The target is a histidine kinase/HSP90-like ATPase domain-containing protein from Streptosporangiaceae.

Target sequence: MTGILLSLEFDQNAITHVRHLVQRAAHAAGLIGAALEDYVLAVHEAVTNAVKYGLGPRSIAIWEESGQFCCEVRDSGPGIPYHTLISDELAEHTPLGGRGLWLMRRLTHTTIQTSSTGTTVRLAAPLP

Starting nanobody, numbered sequentially along the chain: DVQLVESGGGLVQAGGSLGLSCAASGTFEDILGMGWYRQAPGKQREMVATSFDPDFPLYADSAKGRFTISRDNAKNTVYLQMNSLKPEDTAVYYCNYFLKMRGRGLSPYWGQGTQVTVSS

In silico complex, binder last:
């Protein structure tokens, strides 16, 4: 069991504020430099995807677990097609949001659960 | 060791106004954010307003236009001004601080809750 530090609902208007929150929280937890930049970019992609391709309500949760900084982004949309989910190609060859998924998986330890009722993306990075 | 002291709850008629405050004291390195959440009987706790960036507060749809969050960083105090109150605003209101602790990681701290009751 992990203690969730923060849980928020967000919409399109909050994308920048959520990014700043994640940046400040990850930095306070000990991520710095390239690790911080990479993590924030990955989470921003998940947040942007939830707005662009998901439906509301949308949420983000933040916690620390087993020496990792963790975020979870949820939406209530139609889910991610399987072929997009397993693609390792660059975004220019994966039209339905696959570029962001590729980036998330490259930059963080990413877990995705998706169905016709929504998508949950969990992004973790080790803390120093 | 951090202590949160909430005040300002009570009974008010629909259409009325009420102000909440929550002061943080104790030892911590930094405040990353402050906020207000509420829980009505039989419901899950929900966000009302948060201030992670003091220039860009976030509000739940049910609070927009009626509630204003503000903060006094010198006093480590967060406020919620609630106007045009409705019976559905009846809930226990909790302040929340998201803190960076010295020698520790991040920790959320919650107030004890203050009852707000809006009569019709």
């Amino acid at each position: 069991m992990t203690g969730i530090l923060l849980s928020l609902e967000f919409d399109q208007n909050a994308i920048t504020h959520v990014r700043h929150l994640v940046q400040r929280a990850a930095h306070a937890a000990g991520l710095i430099g390239a690790a911080l930049e990479d993590y924030v970019l990955a989470v921003h992609e998940a947040v942007t995807n939830a707005v662009k391709y998901g439906l509301g309500p949308r949420s983000i949760a933040i916690w620390e677990e087993s020496g990792q900084f963790c975020c979870e982004v949820r939406d209530s949309g139609p889910g991610i097609p399987y072929h997009t989910l397993i693609s390792d190609e660059l975004a220019e060859h994966t039209p339905l949001g696959g570029r962001g998924l590729w980036l998330m998986r490259r930059l963080t330890h990413t877990t995705i659960q998706t169905s016709s009722t929504g998508t949950t993306v969990r992004l973790a990075a080790p803390l120093p | 060791d951090v202590q949160l002291v909430e005040s300002g709850g009570g009974l008010v008629q629909a259409g009325g106004s009420l102000g909440l405050s929550c002061a943080a004291s104790g030892t911590f390195e930094d405040i990353l954010g402050m906020g207000w959440y509420r829980q009505a009987p039989g419901k899950q706790r929900e966000m009302v307003a948060t201030s992670f960036d003091p220039d860009f507060p976030l509000y739940a749809d049910s609070a927009k236009g009626r509630f204003t969050i503000s903060r006094d960083n010198a006093k480590n105090t967060v406020y919620l001004q609630m106007n045009s109150l409705k019976p559905e605003d009846t809930a226990v209101y909790y302040c929340n601080y998201f803190l960076k602790m010295r020698g520790r990681g991040l920790s959320p701290y919650w107030g004890q809750g203050t009852q707000v009751t809006v009569s019709s």

All structures and binding effects here are predictions, not experimental findings.

The first candidate has serine in place of the nanobody's Phe56, in CDR2. We'd expect it to bind more weakly than the starting design, which remains the current lead. Neither has a reliable modelled pose, so contacts can't tell us why, though serine offers far less surface for packing than an aromatic ring.

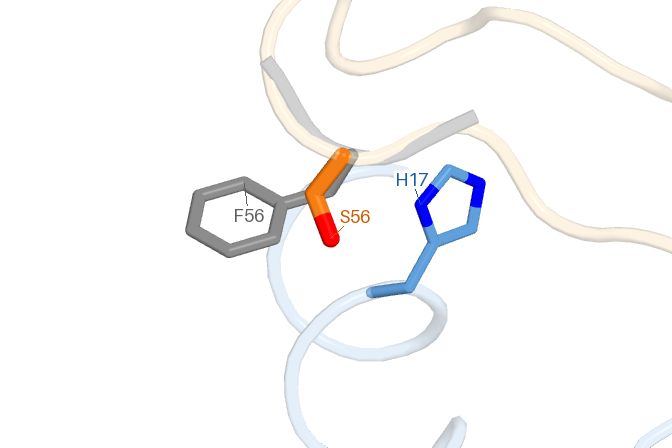
Serine in place of Phe56 near target His17, with the old side chain gray, the new one orange and target residues blue. Each close-up shows one of several predicted models, with close polar atoms joined by dashes; the discussion ignores those that don't recur across predictions.

Next comes leucine in place of Phe52, also in CDR2. Predicted affinity improves greatly, and this becomes the current lead. The model now settles on a pose, with Leu52 resting against His17 and Leu21 on a target helix. A smaller, branched hydrophobic side chain may fit here more easily than a rigid ring.

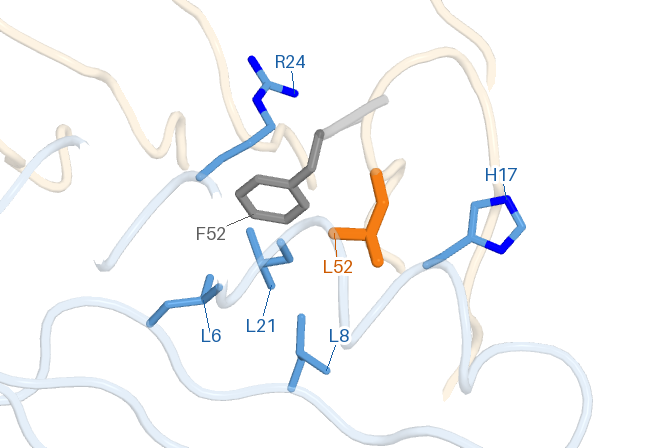
Leucine in place of Phe52, with target Leu6, Leu8, His17, Leu21 and Arg24.

With threonine in place of the neighbouring Asp53, the predicted interaction is disfavoured, so the aspartate stays. Asp53 lies against the target's Arg24 and forms a salt bridge with it, while threonine only grazes the target's His17. The likely cost is giving up both kinds of contact with Arg24 and getting little back.

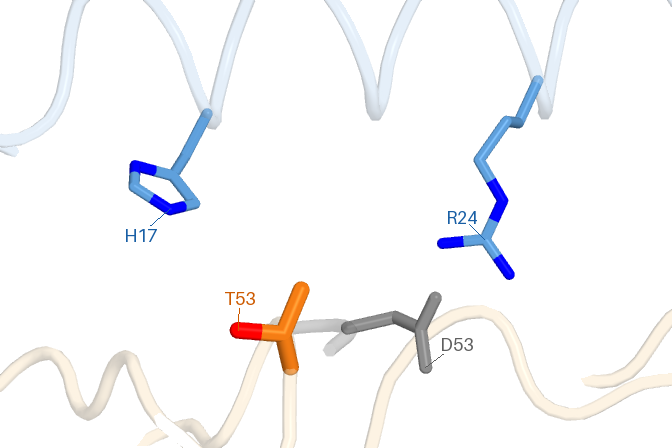
Threonine in place of Asp53, with target His17 and Arg24.

For phenylalanine in place of Leu106, in CDR3, we'd expect much weaker binding than the current lead's. The leucine nestles between Leu5 on a target strand and Ala25 and Ala28 on a helix. With phenylalanine, no dependable pose emerges, perhaps because this spot is particular about shape. Leucine is kept.

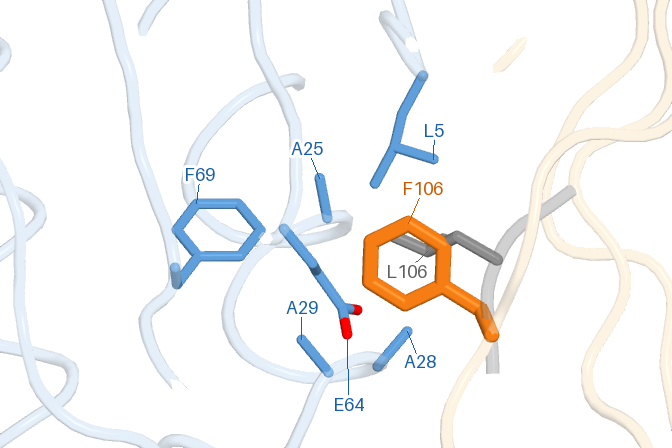
Phenylalanine in place of Leu106, with target residues including Leu5, Ala25 and Ala28.

Another CDR3 candidate carries asparagine in place of Phe98. Predicted affinity is severely compromised, and the substitution is dropped. The ring covers the target's Leu5, Leu6, Leu21 and Ala25, whereas the variant has no trustworthy pose. A polar amide is probably a poor match for this oily patch, where it would shed water and find few hydrogen-bond partners.

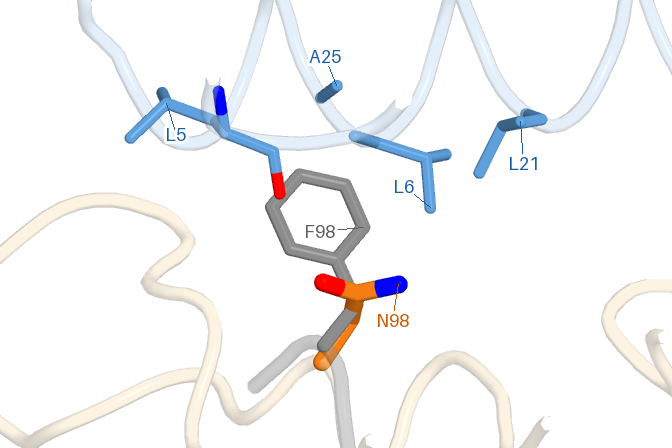
Asparagine in place of Phe98, laid onto the earlier design's pose, with target Leu5, Leu6, Leu21 and Ala25.

With methionine in place of Leu106, the modelled interaction is strongly disfavoured, and the current lead stands. Methionine reaches the same target residues, Leu5, Ala25 and Ala28, although the nanobody's Leu32 loses touch with Ala25. That hardly accounts for so large a drop. Taken with the phenylalanine result, it suggests that leucine's branched shape matters as well as its hydrophobicity.

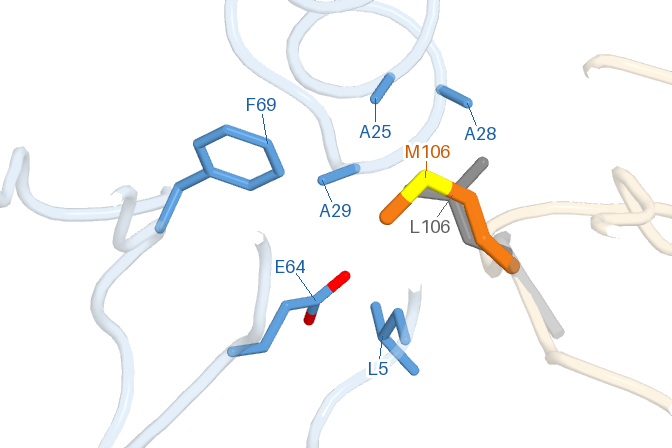
Methionine in place of Leu106, with target residues including Leu5, Ala25 and Ala28.

For alanine in place of Gly33, in CDR1, we'd expect stronger binding, and this candidate takes over as the current lead, carrying Leu52 with it. Glycine makes no consistent contact with the target, while alanine just brushes its Leu6. The methyl group may fill a small gap or steady the backbone, but so light a touch doesn't settle which.

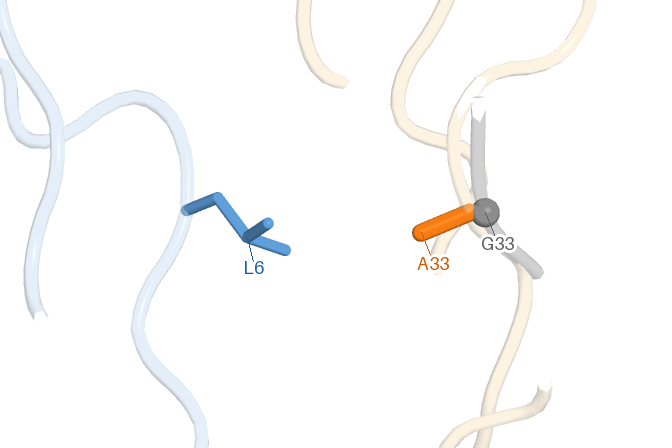
Alanine in place of Gly33, with target Leu6.

Also in CDR1, glutamate in place of Asp30 leaves predicted affinity essentially unaltered. Both acids form a salt bridge with the target's Arg24, whose long, flexible side chain can presumably accommodate either length. With nothing gained, aspartate stays.

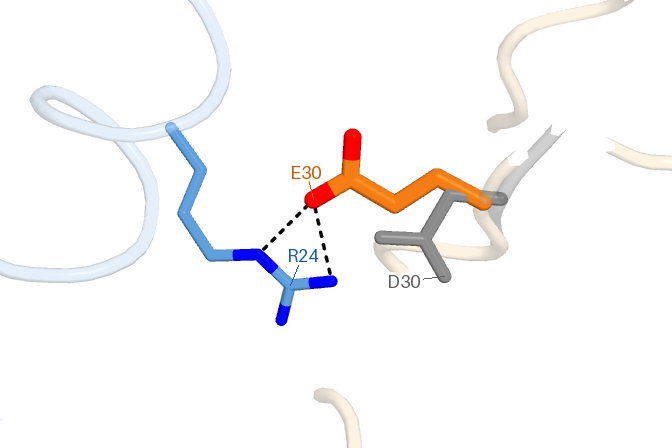
Glutamate in place of Asp30, with target Arg24.

With isoleucine in place of Asp53, the predicted interaction is largely unaffected, and the current lead is retained. The salt bridge disappears, but isoleucine still leans on the target's Arg24, and the nanobody's Thr50 gains contact with target Leu8. So charge seems dispensable here if other packing makes up for it. Arginine has a hydrocarbon stem that isoleucine can lie against, and threonine, which fared worse, did not keep that contact.

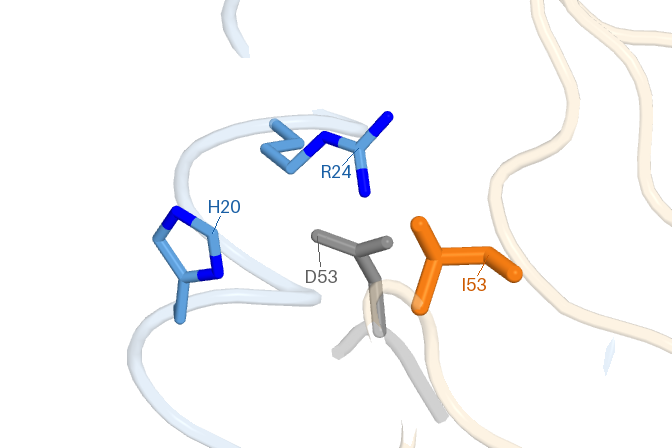
Isoleucine in place of Asp53, with target His20 and Arg24.

For tyrosine in place of Phe56, we'd expect binding on par with the current lead's, so it isn't adopted. Phenylalanine sits against the target's Asn13, Ala14 and His17. Tyrosine keeps the last two contacts and hydrogen-bonds to the backbone of Asn13. That bond may merely repay the cost of pulling a hydroxyl out of water. Given serine's earlier showing, the ring looks like the useful part.

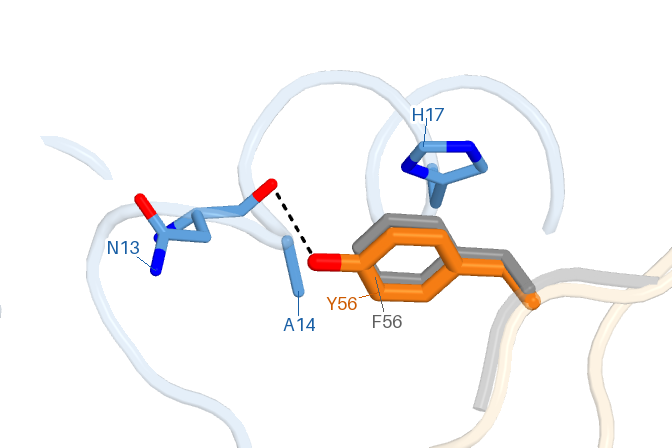
Tyrosine in place of Phe56, with target Asn13, Ala14 and His17.

Proline in place of Arg102, in CDR3, leaves predicted affinity about where it was. Neither residue makes lasting contact with the target, which probably explains why removing a charge and stiffening the loop matter so little. Arginine remains.

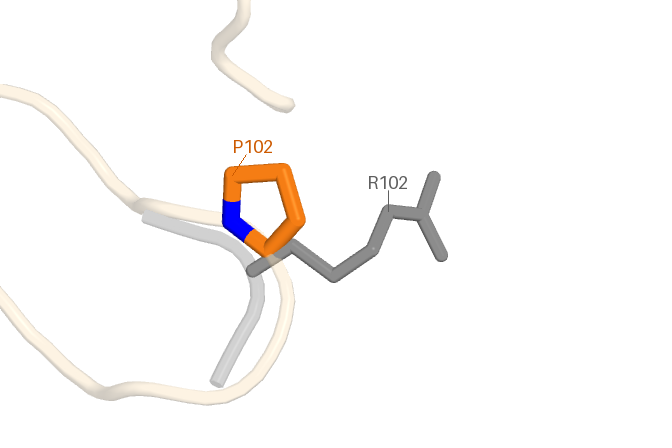
Proline in place of Arg102, with no target residue close enough to be drawn.

With leucine in place of Phe98, the modelled interaction is much the same, and phenylalanine is kept. Leucine holds on to the target's Leu5 and Leu6 but no longer reaches Leu21 or Ala25, while the nanobody's Ala33 settles more firmly against Leu6. Set beside asparagine, this suggests the position needs a hydrophobic side chain, though not necessarily an aromatic one.

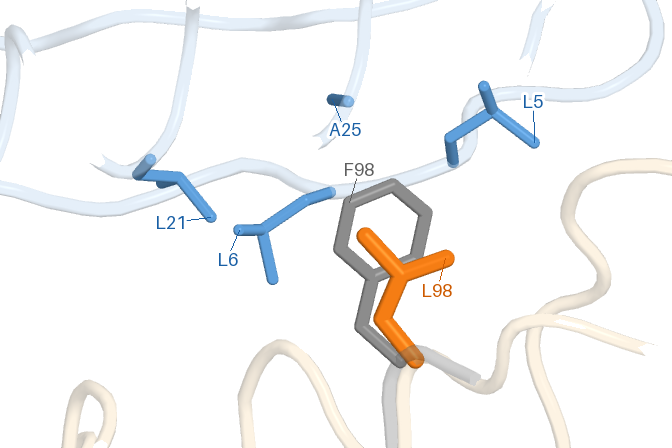
Leucine in place of Phe98, with target Leu5, Leu6, Leu21 and Ala25.

For tryptophan in place of Leu58, in CDR2, we'd expect far weaker binding, so the current lead holds. Leucine rests on the target's Leu8. Tryptophan instead lies along target Phe10, Asp11, Asn13 and Ala14 and hydrogen-bonds to the backbone of Glu9. The nanobody's Leu32 gains a backbone hydrogen bond to Arg24, but its Asp53 and Phe56 stop packing against Arg24 and Asn13, respectively. The bulky ring seems to shift the whole fit, a reminder that new contacts need not mean a better interface.

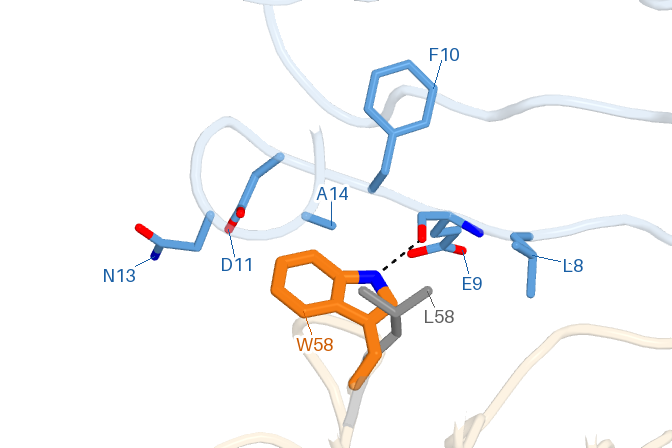
Tryptophan in place of Leu58, with target Leu8, Glu9, Phe10, Asp11, Asn13 and Ala14.

Glutamine in place of Leu32, in CDR1, sharply compromises predicted affinity and is not carried forward. Leucine spans the target's Leu21, Arg24 and Ala25, while glutamine retains only Arg24. The nanobody's Asp53 also loses its packing and salt bridge with Arg24, and its Lys100 leaves Ala28. Elsewhere, its Thr50 meets target Leu8, and its Asp61 gains a backbone hydrogen bond with Glu9, at the price of bringing two negative charges together. Losing a hydrophobic anchor apparently lets the nanobody slip.

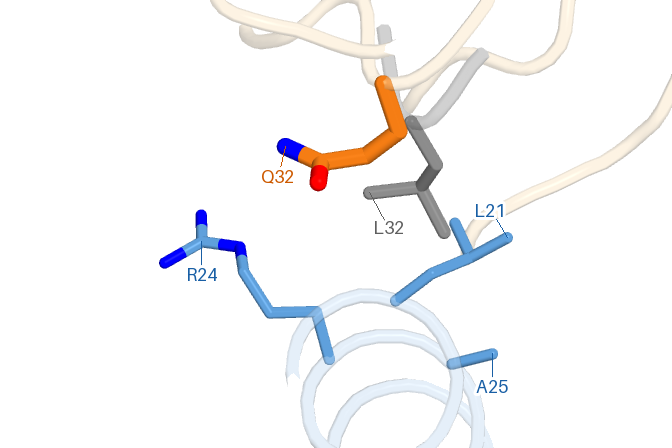
Glutamine in place of Leu32, with target Leu21, Arg24 and Ala25.

With isoleucine in place of Lys100, in CDR3, the predicted interaction is about unchanged, and lysine stays. Both touch the target's Ala28, suggesting that lysine contributes through its carbon chain more than its charge. The nanobody's Gly105 gains a backbone-to-backbone hydrogen bond with Ala28 while its Asp53 stops packing on Arg24, and these changes may cancel.

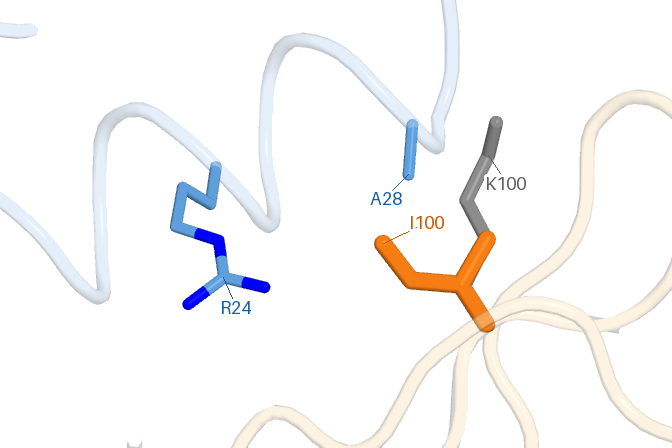
Isoleucine in place of Lys100, with target Arg24 and Ala28.

The best design overall has two substitutions, leucine in place of Phe52 and alanine in place of Gly33. It has a confidently modelled interface and is predicted to bind far better than the starting nanobody.

Final sequence: DVQLVESGGGLVQAGGSLGLSCAASGTFEDILAMGWYRQAPGKQREMVATSLDPDFPLYADSAKGRFTISRDNAKNTVYLQMNSLKPEDTAVYYCNYFLKMRGRGLSPYWGQGTQVTVSS

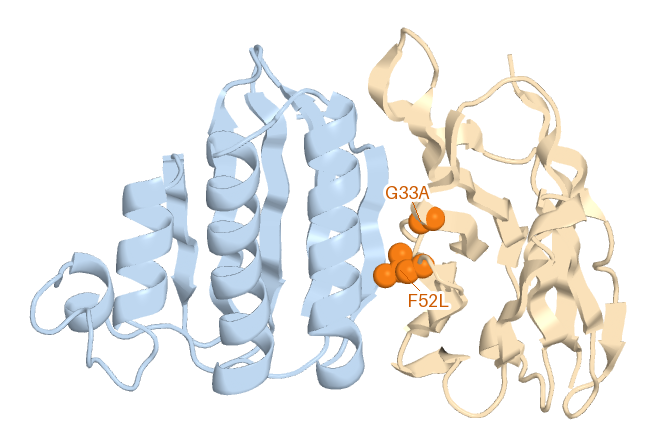
The final complex, with the target pale blue, the nanobody pale orange and the side chains that differ from the start as orange spheres.

The predictions favour a binder that closely covers the hydrophobic surface formed by the target's Leu5, Leu6 and Leu8 on one side and Leu21, Ala25 and Ala28 on the other. On the nanobody, that means leucine at 32, 52, 58 and 106, phenylalanine or leucine at 98, and alanine rather than glycine at 33. An aromatic ring at 56 suits the target's Ala14 and His17.

Around this core, the models are more permissive. The target's Arg24 pairs with either acid at nanobody position 30 and accepts aspartate or isoleucine at 53. Position 100 takes lysine or isoleucine, and 102 tolerates proline. Pro108 on target Leu5 and the framework contacts (Tyr37 with the backbone of target Ser7, Met47 with Leu8 and Glu9, Lys64 with Asp11) also contribute to the modelled interface but remain untested.

The predictions argue against polar side chains at 32 and 98, serine at 56, threonine at 53, and bulkier rings at 52, 58 and 106. At 106, even methionine is a poor stand-in for leucine.